Side-chain swaps in a nanobody against a GreA/GreB family elongation factor

The target is a GreA/GreB family elongation factor from Pseudomonas.

Target sequence: MSQAPVDKQLIARQVVEQLGTDLLAAEQAARVAHETATHEENIAENKYDTLGLEAAYLAAGQARRVEEIGLSLRAWRQLQLRPYDKALGIRLSALVLVADENGHEQWLFLGPEGAALKIHIQQQAILVLSPHAPLGQRLLGRHPGDEIELTVAGRVHHHEIIAAY

Starting nanobody, numbered sequentially along the chain: QVQLVESGGGLVQAGGSLRLSCAASGFTGRIYIMAWYRQAPGKEREWVAAISTVNGYTKYADSVKGRFTISRDNAKNTVYLQMNSLKPEDTAVYYCYVETYPDYWGQGTQVTVSA

Predicted starting complex, target first:
Amino acid sequence: MSQAPVDKQLIARQVVEQLGTDLLAAEQAARVAHETATHEENIAENKYDTLGLEAAYLAAGQARRVEEIGLSLRAWRQLQLRPYDKALGIRLSALVLVADENGHEQWLFLGPEGAALKIHIQQQAILVLSPHAPLGQRLLGRHPGDEIELTVAGRVHHHEIIAAY
Amino acid sequence: QVQLVESGGGLVQAGGSLRLSCAASGFTGRIYIMAWYRQAPGKEREWVAAISTVNGYTKYADSVKGRFTISRDNAKNTVYLQMNSLKPEDTAVYYCYVETYPDYWGQGTQVTVSA
Repeated sequence: MSQAPVDKQLIARQVVEQLGTDLLAAEQAARVAHETATHEENIAENKYDTLGLEAAYLAAGQARRVEEIGLSLRAWRQLQLRPYDKALGIRLSALVLVADENGHEQWLFLGPEGAALKIHIQQQAILVLSPHAPLGQRLLGRHPGDEIELTVAGRVHHHEIIAAY
Repeated sequence: QVQLVESGGGLVQAGGSLRLSCAASGFTGRIYIMAWYRQAPGKEREWVAAISTVNGYTKYADSVKGRFTISRDNAKNTVYLQMNSLKPEDTAVYYCYVETYPDYWGQGTQVTVSA
């Protein structure tokens, strides 16, 4: 299969743009949280001052989020796009069409960690997920024509793999 | 910097066994698939076996099913290929392949199976 119905470069570009936007927002939030924590440390002399402790905790969480988005963004920028390979099956950078038990179809794109979002390209809704997400784990290494089962809340859901690119 | 170090190749008589290993180091991201390919003189490189690091799923080319076993050591990012009941047609350079954000190939290790 040498031709996907959606250009995978456009998918990757749009995810990179969204992650870039998310990184800027996270950096702004981390800057604000750091300034709040630093201000409260400078004026808080009471060891029982929970506001200073809460601000420091939030600042650390925002810094971790910035780091995580940065790592994801680097992974997506380095992502090598390849056509579907019959030997390896569905793998990172695959564009996959699945159908649920009712025949409802969904486009999926398997990408690096840190981007679990829905995008729209050329009037196609595409769910971006990683191979470590529950559905991604079931898809990795599989082929068009395969059936996969996903158990959610004790209920088994069936999907058929219709196409891969 | 990324390194793939293959070992375990050599000369063996038909019916014998070899165990290839490939140690992967220097990766900053996740590894999703590790695989072995081979290339005999004058032929195209062909896929032999693959293992998913995420779900443990293994796959084999028809020509090696039942004779070759792929496995991995997650703690060391090392993949192995146990090759049993070797045949002269298994003679090839065997390449380690690692799929992450870009793909990486090893430099290859020679396996020669004599009649």

All structures and changes in binding described here are computed predictions, not measurements.

The first design makes the swap P102V in the binder's CDR3, where the proline only grazes target Q78 and Q80. Once P102V is made, the predicted interaction with the target is strengthened. The valine brushes the same residues and target R82, while binder Y32 gains contact with target E113. Such light contacts hardly explain the gain, though removing proline may let the loop settle more comfortably. P102V is carried forward.

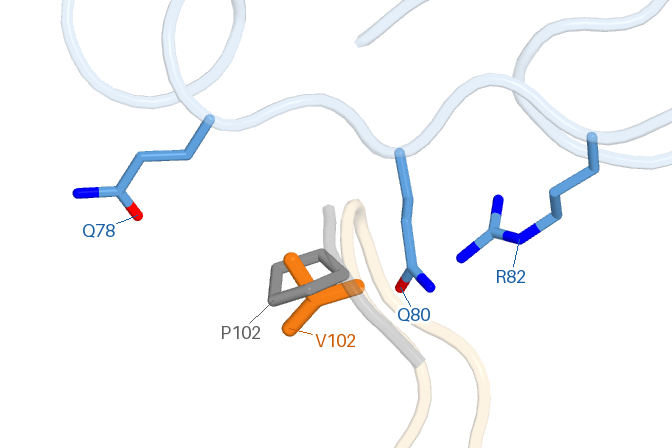
P102V beside target Q78, Q80 and R82, with the old side chain gray, the new one orange and target residues blue. Only one of the repeated predictions is pictured each time, with dashes for its possible hydrogen bonds; the text follows the consensus of the predictions, so the two can differ.

The next design combines R30G, Y32L, N55G and V102P. In CDR1, R30 forms a salt bridge with target E113 and rests against H132, while Y32 meets target L92, P131 and H132 and hydrogen-bonds to E113. In CDR2, N55 hydrogen-bonds to the target backbone at Q137 and L140. Binder V102 has only its light contacts. With these swaps in the sequence, predicted affinity is much lower. No reliable bound arrangement emerges, so the loss cannot be traced to one swap, and all are dropped.

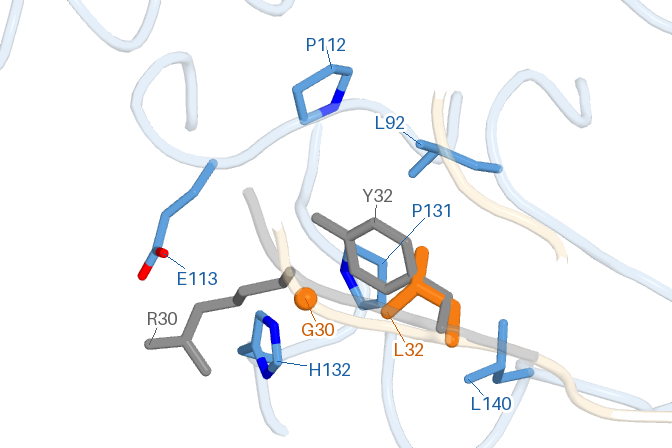
Y32L and R30G near target L92, E113, P131 and H132.

T53V and Y97A come together. T53 in CDR2 has no lasting contact with the target, whereas Y97 in CDR3 lies against target L88 and hydrogen-bonds to R91. This variant is predicted to bind more tightly than the best design so far. Neither new residue holds a contact, and binder K59 loses its hydrogen bonds to the target backbone at A87 and L88. The contacts do not explain the improvement, and neither swap can be credited alone. Both are kept alongside P102V.

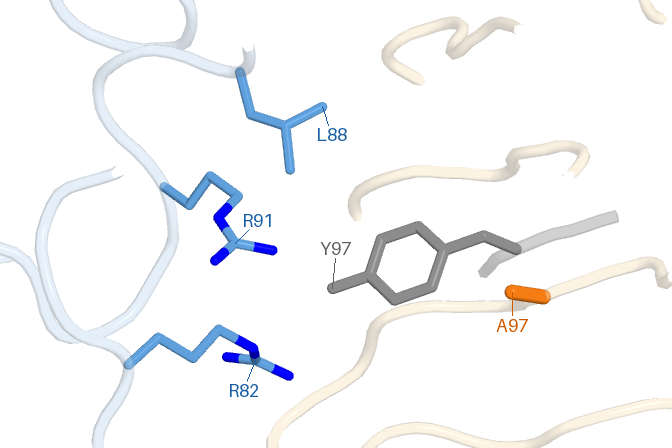
Y97A beside target R82, L88 and R91.

Another design makes Y32H, E99D, Y101R and V102T. Y32 occupies the target patch of L92, E113, P131 and H132. In CDR3, E99 forms salt bridges with target R82 and R91, Y101 lies against target A75, Q78 and L79 and pairs its backbone with that of Q80, and V102 touches target Q78. The expectation is that these swaps weaken binding greatly. The nanobody shifts, with H32 meeting target P131 and L140 and the new CDR3 residues only skimming the surface. The shorter acid may reach its partners poorly, and the new arginine may be repelled by target R82. None is kept.

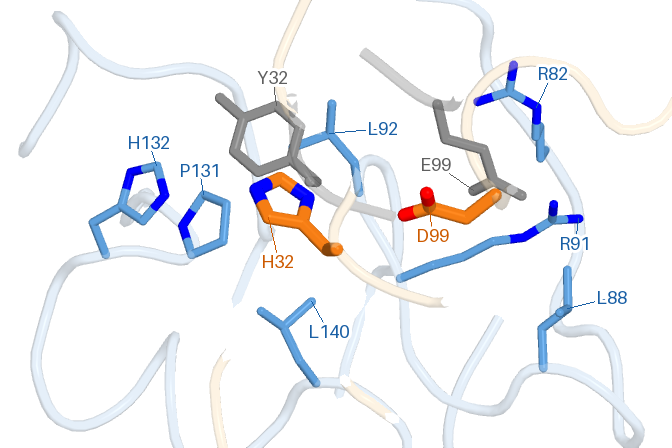
Y32H and E99D with target R82, R91, P131 and L140.

Next come R30S, A97Y, E99Y and V102R. R30 pairs with target E113 and E99 with target R82 and R91, while V102 touches target Q78 and A97 has no regular partner. Once these swaps are made, the modelled interaction is severely undermined. The nanobody cannot be placed with confidence. Removing salt bridges from both loops at once is a possible cause, and the set is discarded.

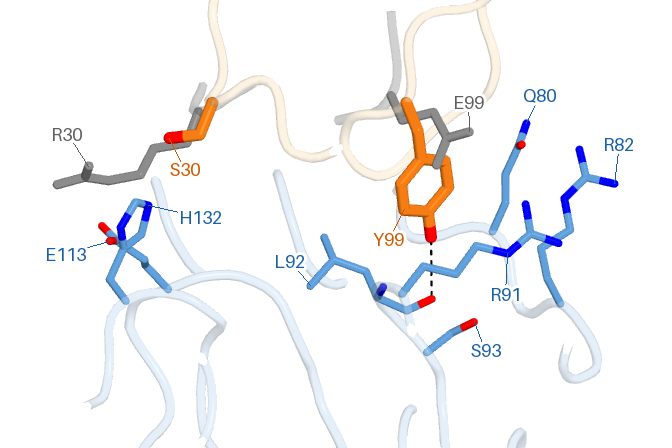
E99Y and R30S with target R82, R91, E113 and H132.

Y32L is then made alone, replacing the tyrosine that sits against target L92, P131 and H132 and hydrogen-bonds to E113. With Y32L in the sequence, affinity is expected to be much lower. Leucine still meets target L92, P131 and H132 but misses E113, and binder V54 loses contact with target P131 and H132. Hydrophobicity alone seems insufficient here, perhaps because a branched chain fits less well than a long, flat ring. Y32 stays.

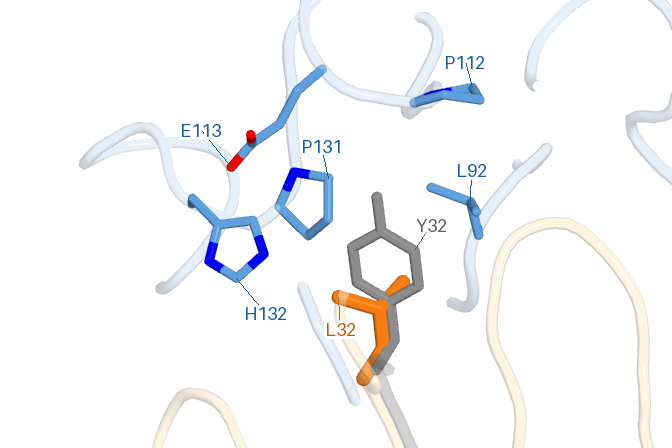
Y32L among target L92, E113, P131 and H132.

The following design carries R30Q, Y32P, E99T and Y101W. R30 and Y32 share target E113 and H132, E99 pairs with target R82 and R91, and Y101 lies along target A75, Q78 and L79. The complex is predicted to be far weaker than with the best design so far. Its geometry is uncertain, so new contacts cannot be assigned. Proline may distort CDR1, and the lost charges may add to the cost. The swaps are set aside.

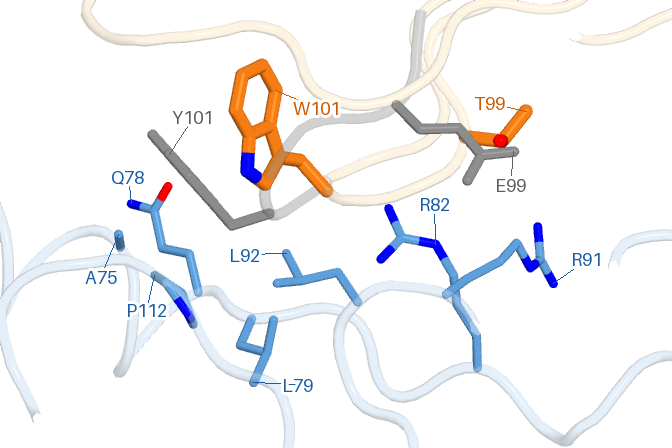
Y101W and E99T laid onto the earlier design's pose, near target A75, Q78, R82 and R91.

G29F, R30S, Y57S and V102R form another set. G29 in CDR1 has no lasting target contact, R30 engages target E113 and H132, Y57 in CDR2 covers target G141, and V102 touches target Q78. The prediction is that the set weakens binding sharply. No dependable binding mode is found, leaving the cause open, although replacing a flexible glycine with a bulky ring could strain the loop. Nothing is carried forward.

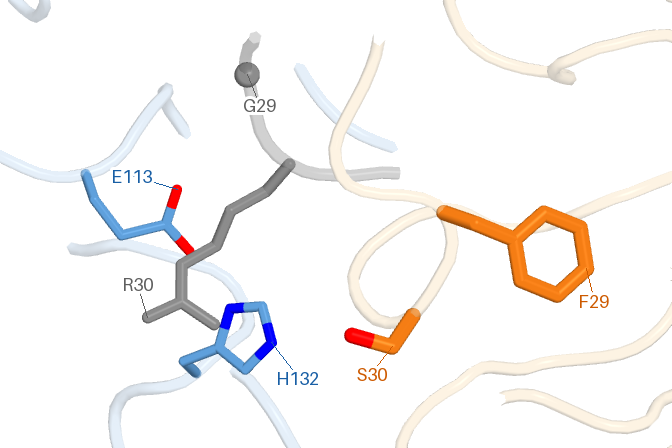
R30S and G29F beside target E113 and H132.

Y32R changes only the tyrosine lying among target L92, E113, P131 and H132. Once it is made, the predicted interaction is badly undermined. Arginine could in principle pair with target E113, but the variant takes up no well-defined position. A flexible, charged chain is probably a poor substitute for an aromatic ring against leucine and proline. The tyrosine is retained.

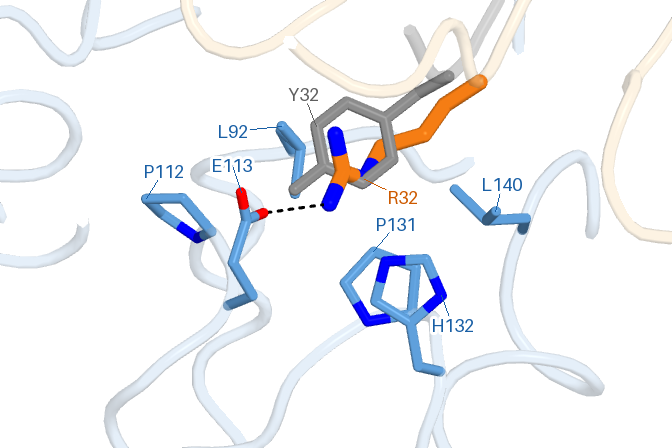
Y32R among target L92, E113, P131 and H132.

N55I replaces the CDR2 asparagine that hydrogen-bonds to the target backbone at Q137 and L140. With N55I in place, computed affinity is much lower. Isoleucine touches target Q137 without those bonds, and binder E99 loses its salt bridge to target R82. Exposed backbone groups need polar partners, which likely explains why a hydrocarbon of similar size cannot stand in for the amide. N55 stays.

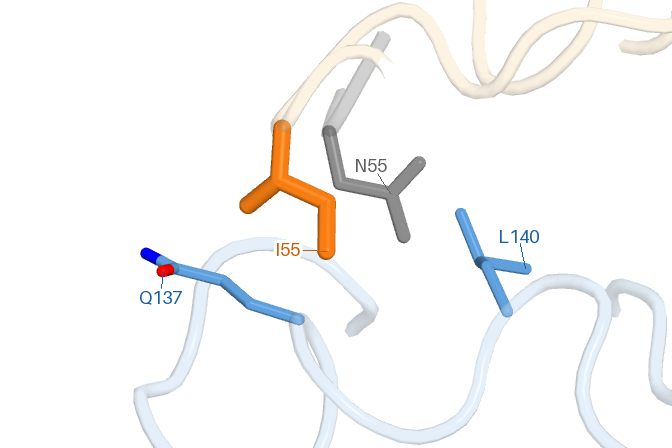
N55I beside target Q137 and L140.

E99S replaces the glutamate that pairs with target R82 and R91. The variant is predicted to bind far less tightly than the best design so far. Serine hydrogen-bonds to target R82, but the salt bridges are gone, and binder R30 and Y32 no longer sit against target E113. New contacts from binder Y57, K59 and Y101 do not compensate. Glutamate's reach and charge seem to help seat the whole nanobody, and E99 is retained.

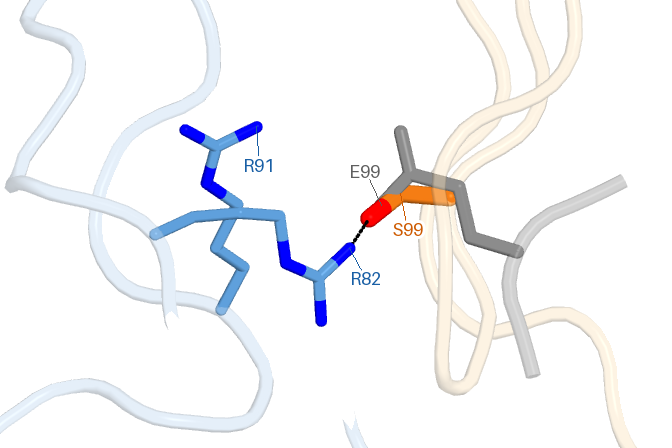
E99S beside target R82 and R91.

R30G is now made alone, at the arginine that pairs with target E113 and leans on H132. The expectation is that R30G weakens binding, by a clear but not drastic margin. Glycine holds no contact, and neighboring binder Y32 also loses its hold on target E113. A large side chain here may both cover the target and steady CDR1, but this swap cannot separate the value of charge from that of bulk. It is not kept.

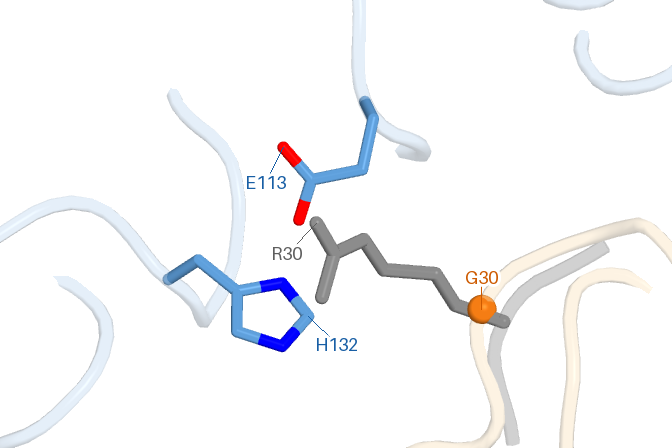
R30G beside target E113 and H132.

The next design combines R30N, N55Y, T100Y and V102L. R30 meets target E113 and H132, N55 bonds to the target backbone at Q137 and L140, the backbone of T100 in CDR3 bonds to target R82, and V102 touches target Q78. Once these swaps are made, the modelled interaction is greatly weakened. No trustworthy arrangement results. Losing N55 is a plausible contributor, given N55I, but it is not isolated here. The set is dropped.

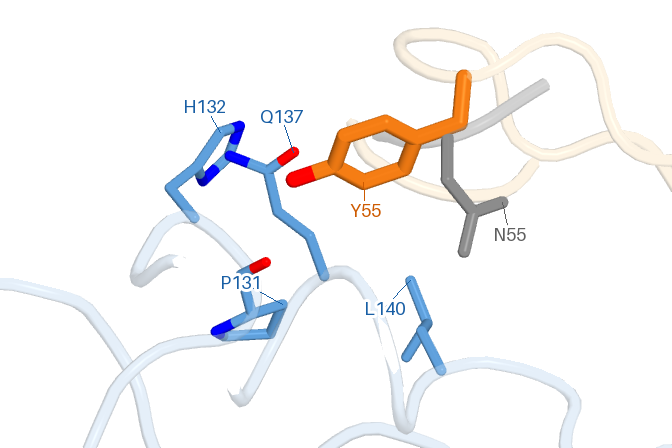
N55Y laid onto the earlier design's pose, near target P131, H132, Q137 and L140.

Y32L appears again with V53T, A97Y and V102R. Y32 fills its patch around target P131 and V102 touches target Q78, while V53 and A97 have no regular partners. With these swaps in the sequence, predicted affinity is much lower. Y97 regains target L88 and R91, and R102 meets target Q80 and bonds through its backbone to R82. L32, however, keeps only target L92 and P131. Since Y32L is costly alone, it probably accounts for much of the loss. None is adopted.

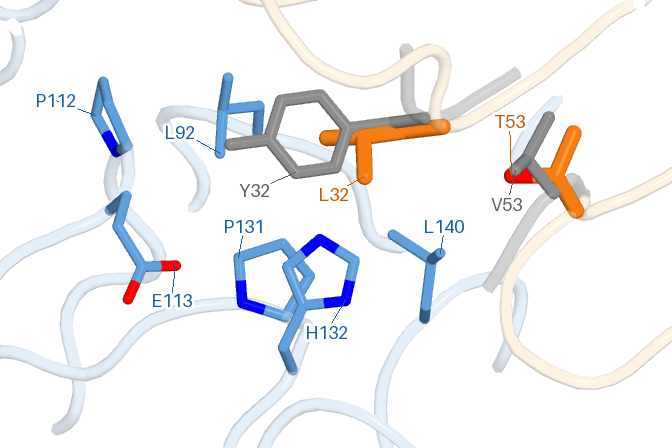
Y32L and V53T near target L92, P131, H132 and L140.

R30Y, Y32V, N55R and Y57S alter CDR1 and CDR2 together. R30 and Y32 share target E113 and H132, N55 bonds to the target backbone at Q137 and L140, and Y57 covers target G141. The complex is predicted to be much weaker than with the best design so far. Its structure is too uncertain to read. Binder Y32 and N55 have each been sensitive to single swaps, so the result says little about the other changes. The set is discarded.

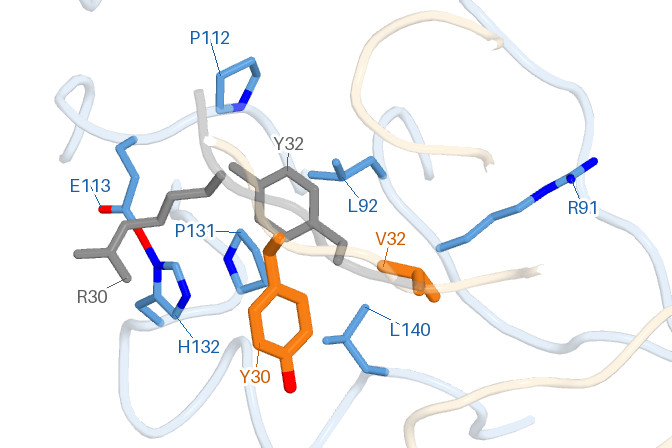
Y32V and R30Y near target L92, E113, P131 and H132.

Y32A puts a methyl group in place of the tyrosine side chain that meets target L92, E113, P131 and H132. The prediction is that Y32A weakens binding greatly. The nanobody finds no convincing placement. With small, branched and charged replacements all faring poorly, the likeliest reading is that this patch favors tyrosine's size and shape. Y32 remains.

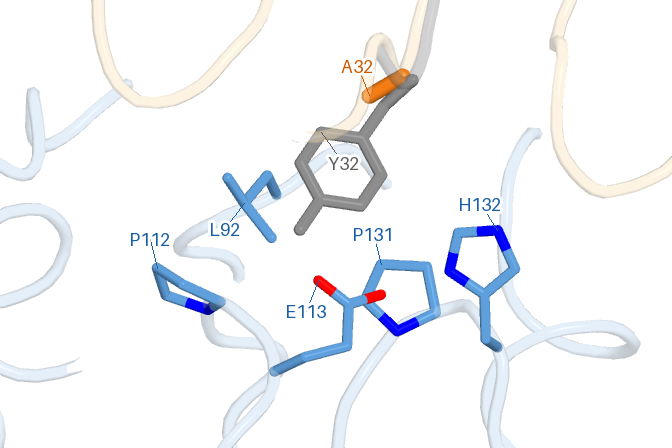
Y32A laid onto the earlier design's pose, among target L92, E113, P131 and H132.

Another design makes R30Y, S52V, A97Y and Y101V. R30 engages target E113 and H132, S52 in CDR2 grazes target L140, and A97 has no lasting contact. Y101 lies against target A75, Q78 and L79, with a backbone bond to Q80. Once these swaps are made, the predicted interaction is strengthened.

Y30 covers target E113 and H132 without a salt bridge, V52 rests against target L140, and Y97 recovers target L88 and its hydrogen bond to R91. V101 keeps the old contacts, adds target L92 and P112, and bonds through its backbone to target R82. Binder K59 regains the target backbone at A87 and L88, although binder W47 and V54 lose some contacts. Compact valines may fit these nonpolar spots more closely, but no single swap can claim the gain. All four are carried forward.

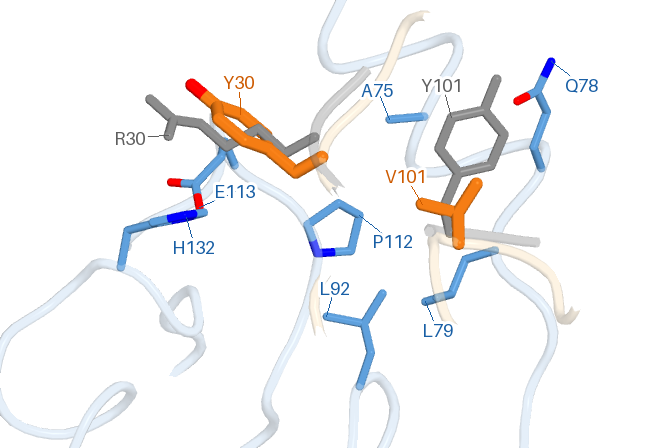
Y101V and R30Y with target A75, Q78, L79, L92, P112, E113 and H132.

On that background come Y30S, Y57S, E99R and V101Y. Y30 covers target E113 and H132, and Y57 covers target G141 and R142. E99 lies against target R82 and R91 and bonds to the backbone of L92, while V101 sits among target A75, Q78, L79, L92 and P112. With these swaps in the sequence, affinity is expected to be much lower. S30 makes only a hydrogen bond to target H132, S57 loses contact, and Y101 bonds to target Q78 but gives up L92 and P112. R99 bonds to the target backbone at Q80 and L92 yet brings positive charge close to target R82. Repulsion and lost packing probably both contribute, and the swaps are dropped.

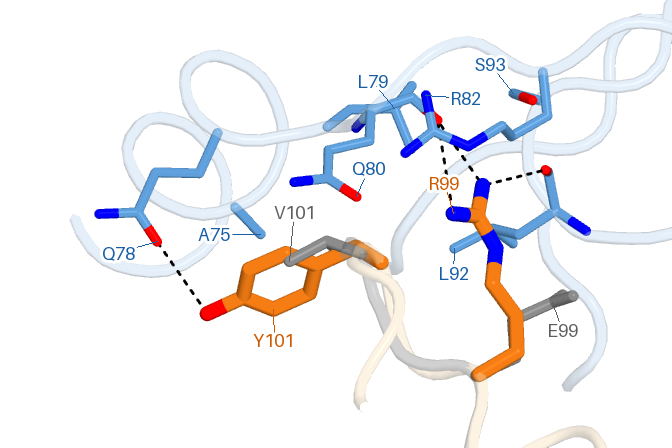
V101Y and E99R with target A75, Q78, Q80, R82 and L92.

The best design overall carries R30Y, S52V, T53V, Y101V and P102V. It is predicted to bind far better than the starting nanobody, and its interface is modelled with confidence.

Final sequence: QVQLVESGGGLVQAGGSLRLSCAASGFTGYIYIMAWYRQAPGKEREWVAAIVVVNGYTKYADSVKGRFTISRDNAKNTVYLQMNSLKPEDTAVYYCYVETVVDYWGQGTQVTVSA

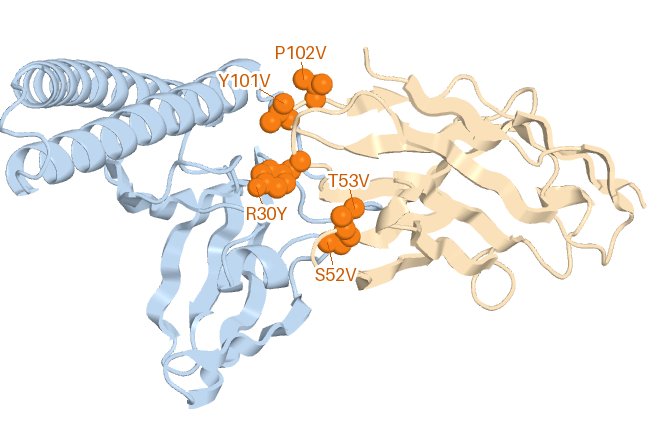
The final complex, with the target pale blue, the binder pale orange and side chains that differ from the start shown as orange spheres.

The predictions favor a binder that keeps tyrosine at 32 against target L92, P131 and H132, asparagine at 55 to bond with the target backbone at Q137, and glutamate at 99 beside target R82 and R91. Single swaps support each of these. Binder position 30 appears to need a large side chain over target E113 and H132, though not necessarily a charged one, and valine is preferred to proline at 102.

Valines at binder positions 52, 53 and 101 are favored only as parts of combinations, and the choice at 97 is unsettled, since improved designs both removed and restored its tyrosine. Binder Y57 against target G141 and R142, K59 bonding to the target backbone, and D103 pairing with target R82 also carry the modelled interface, but none is tested alone. The predictions argue against removing the ring at 32, placing glycine at 30, making 55 hydrophobic, or giving up the long acidic side chain at 99.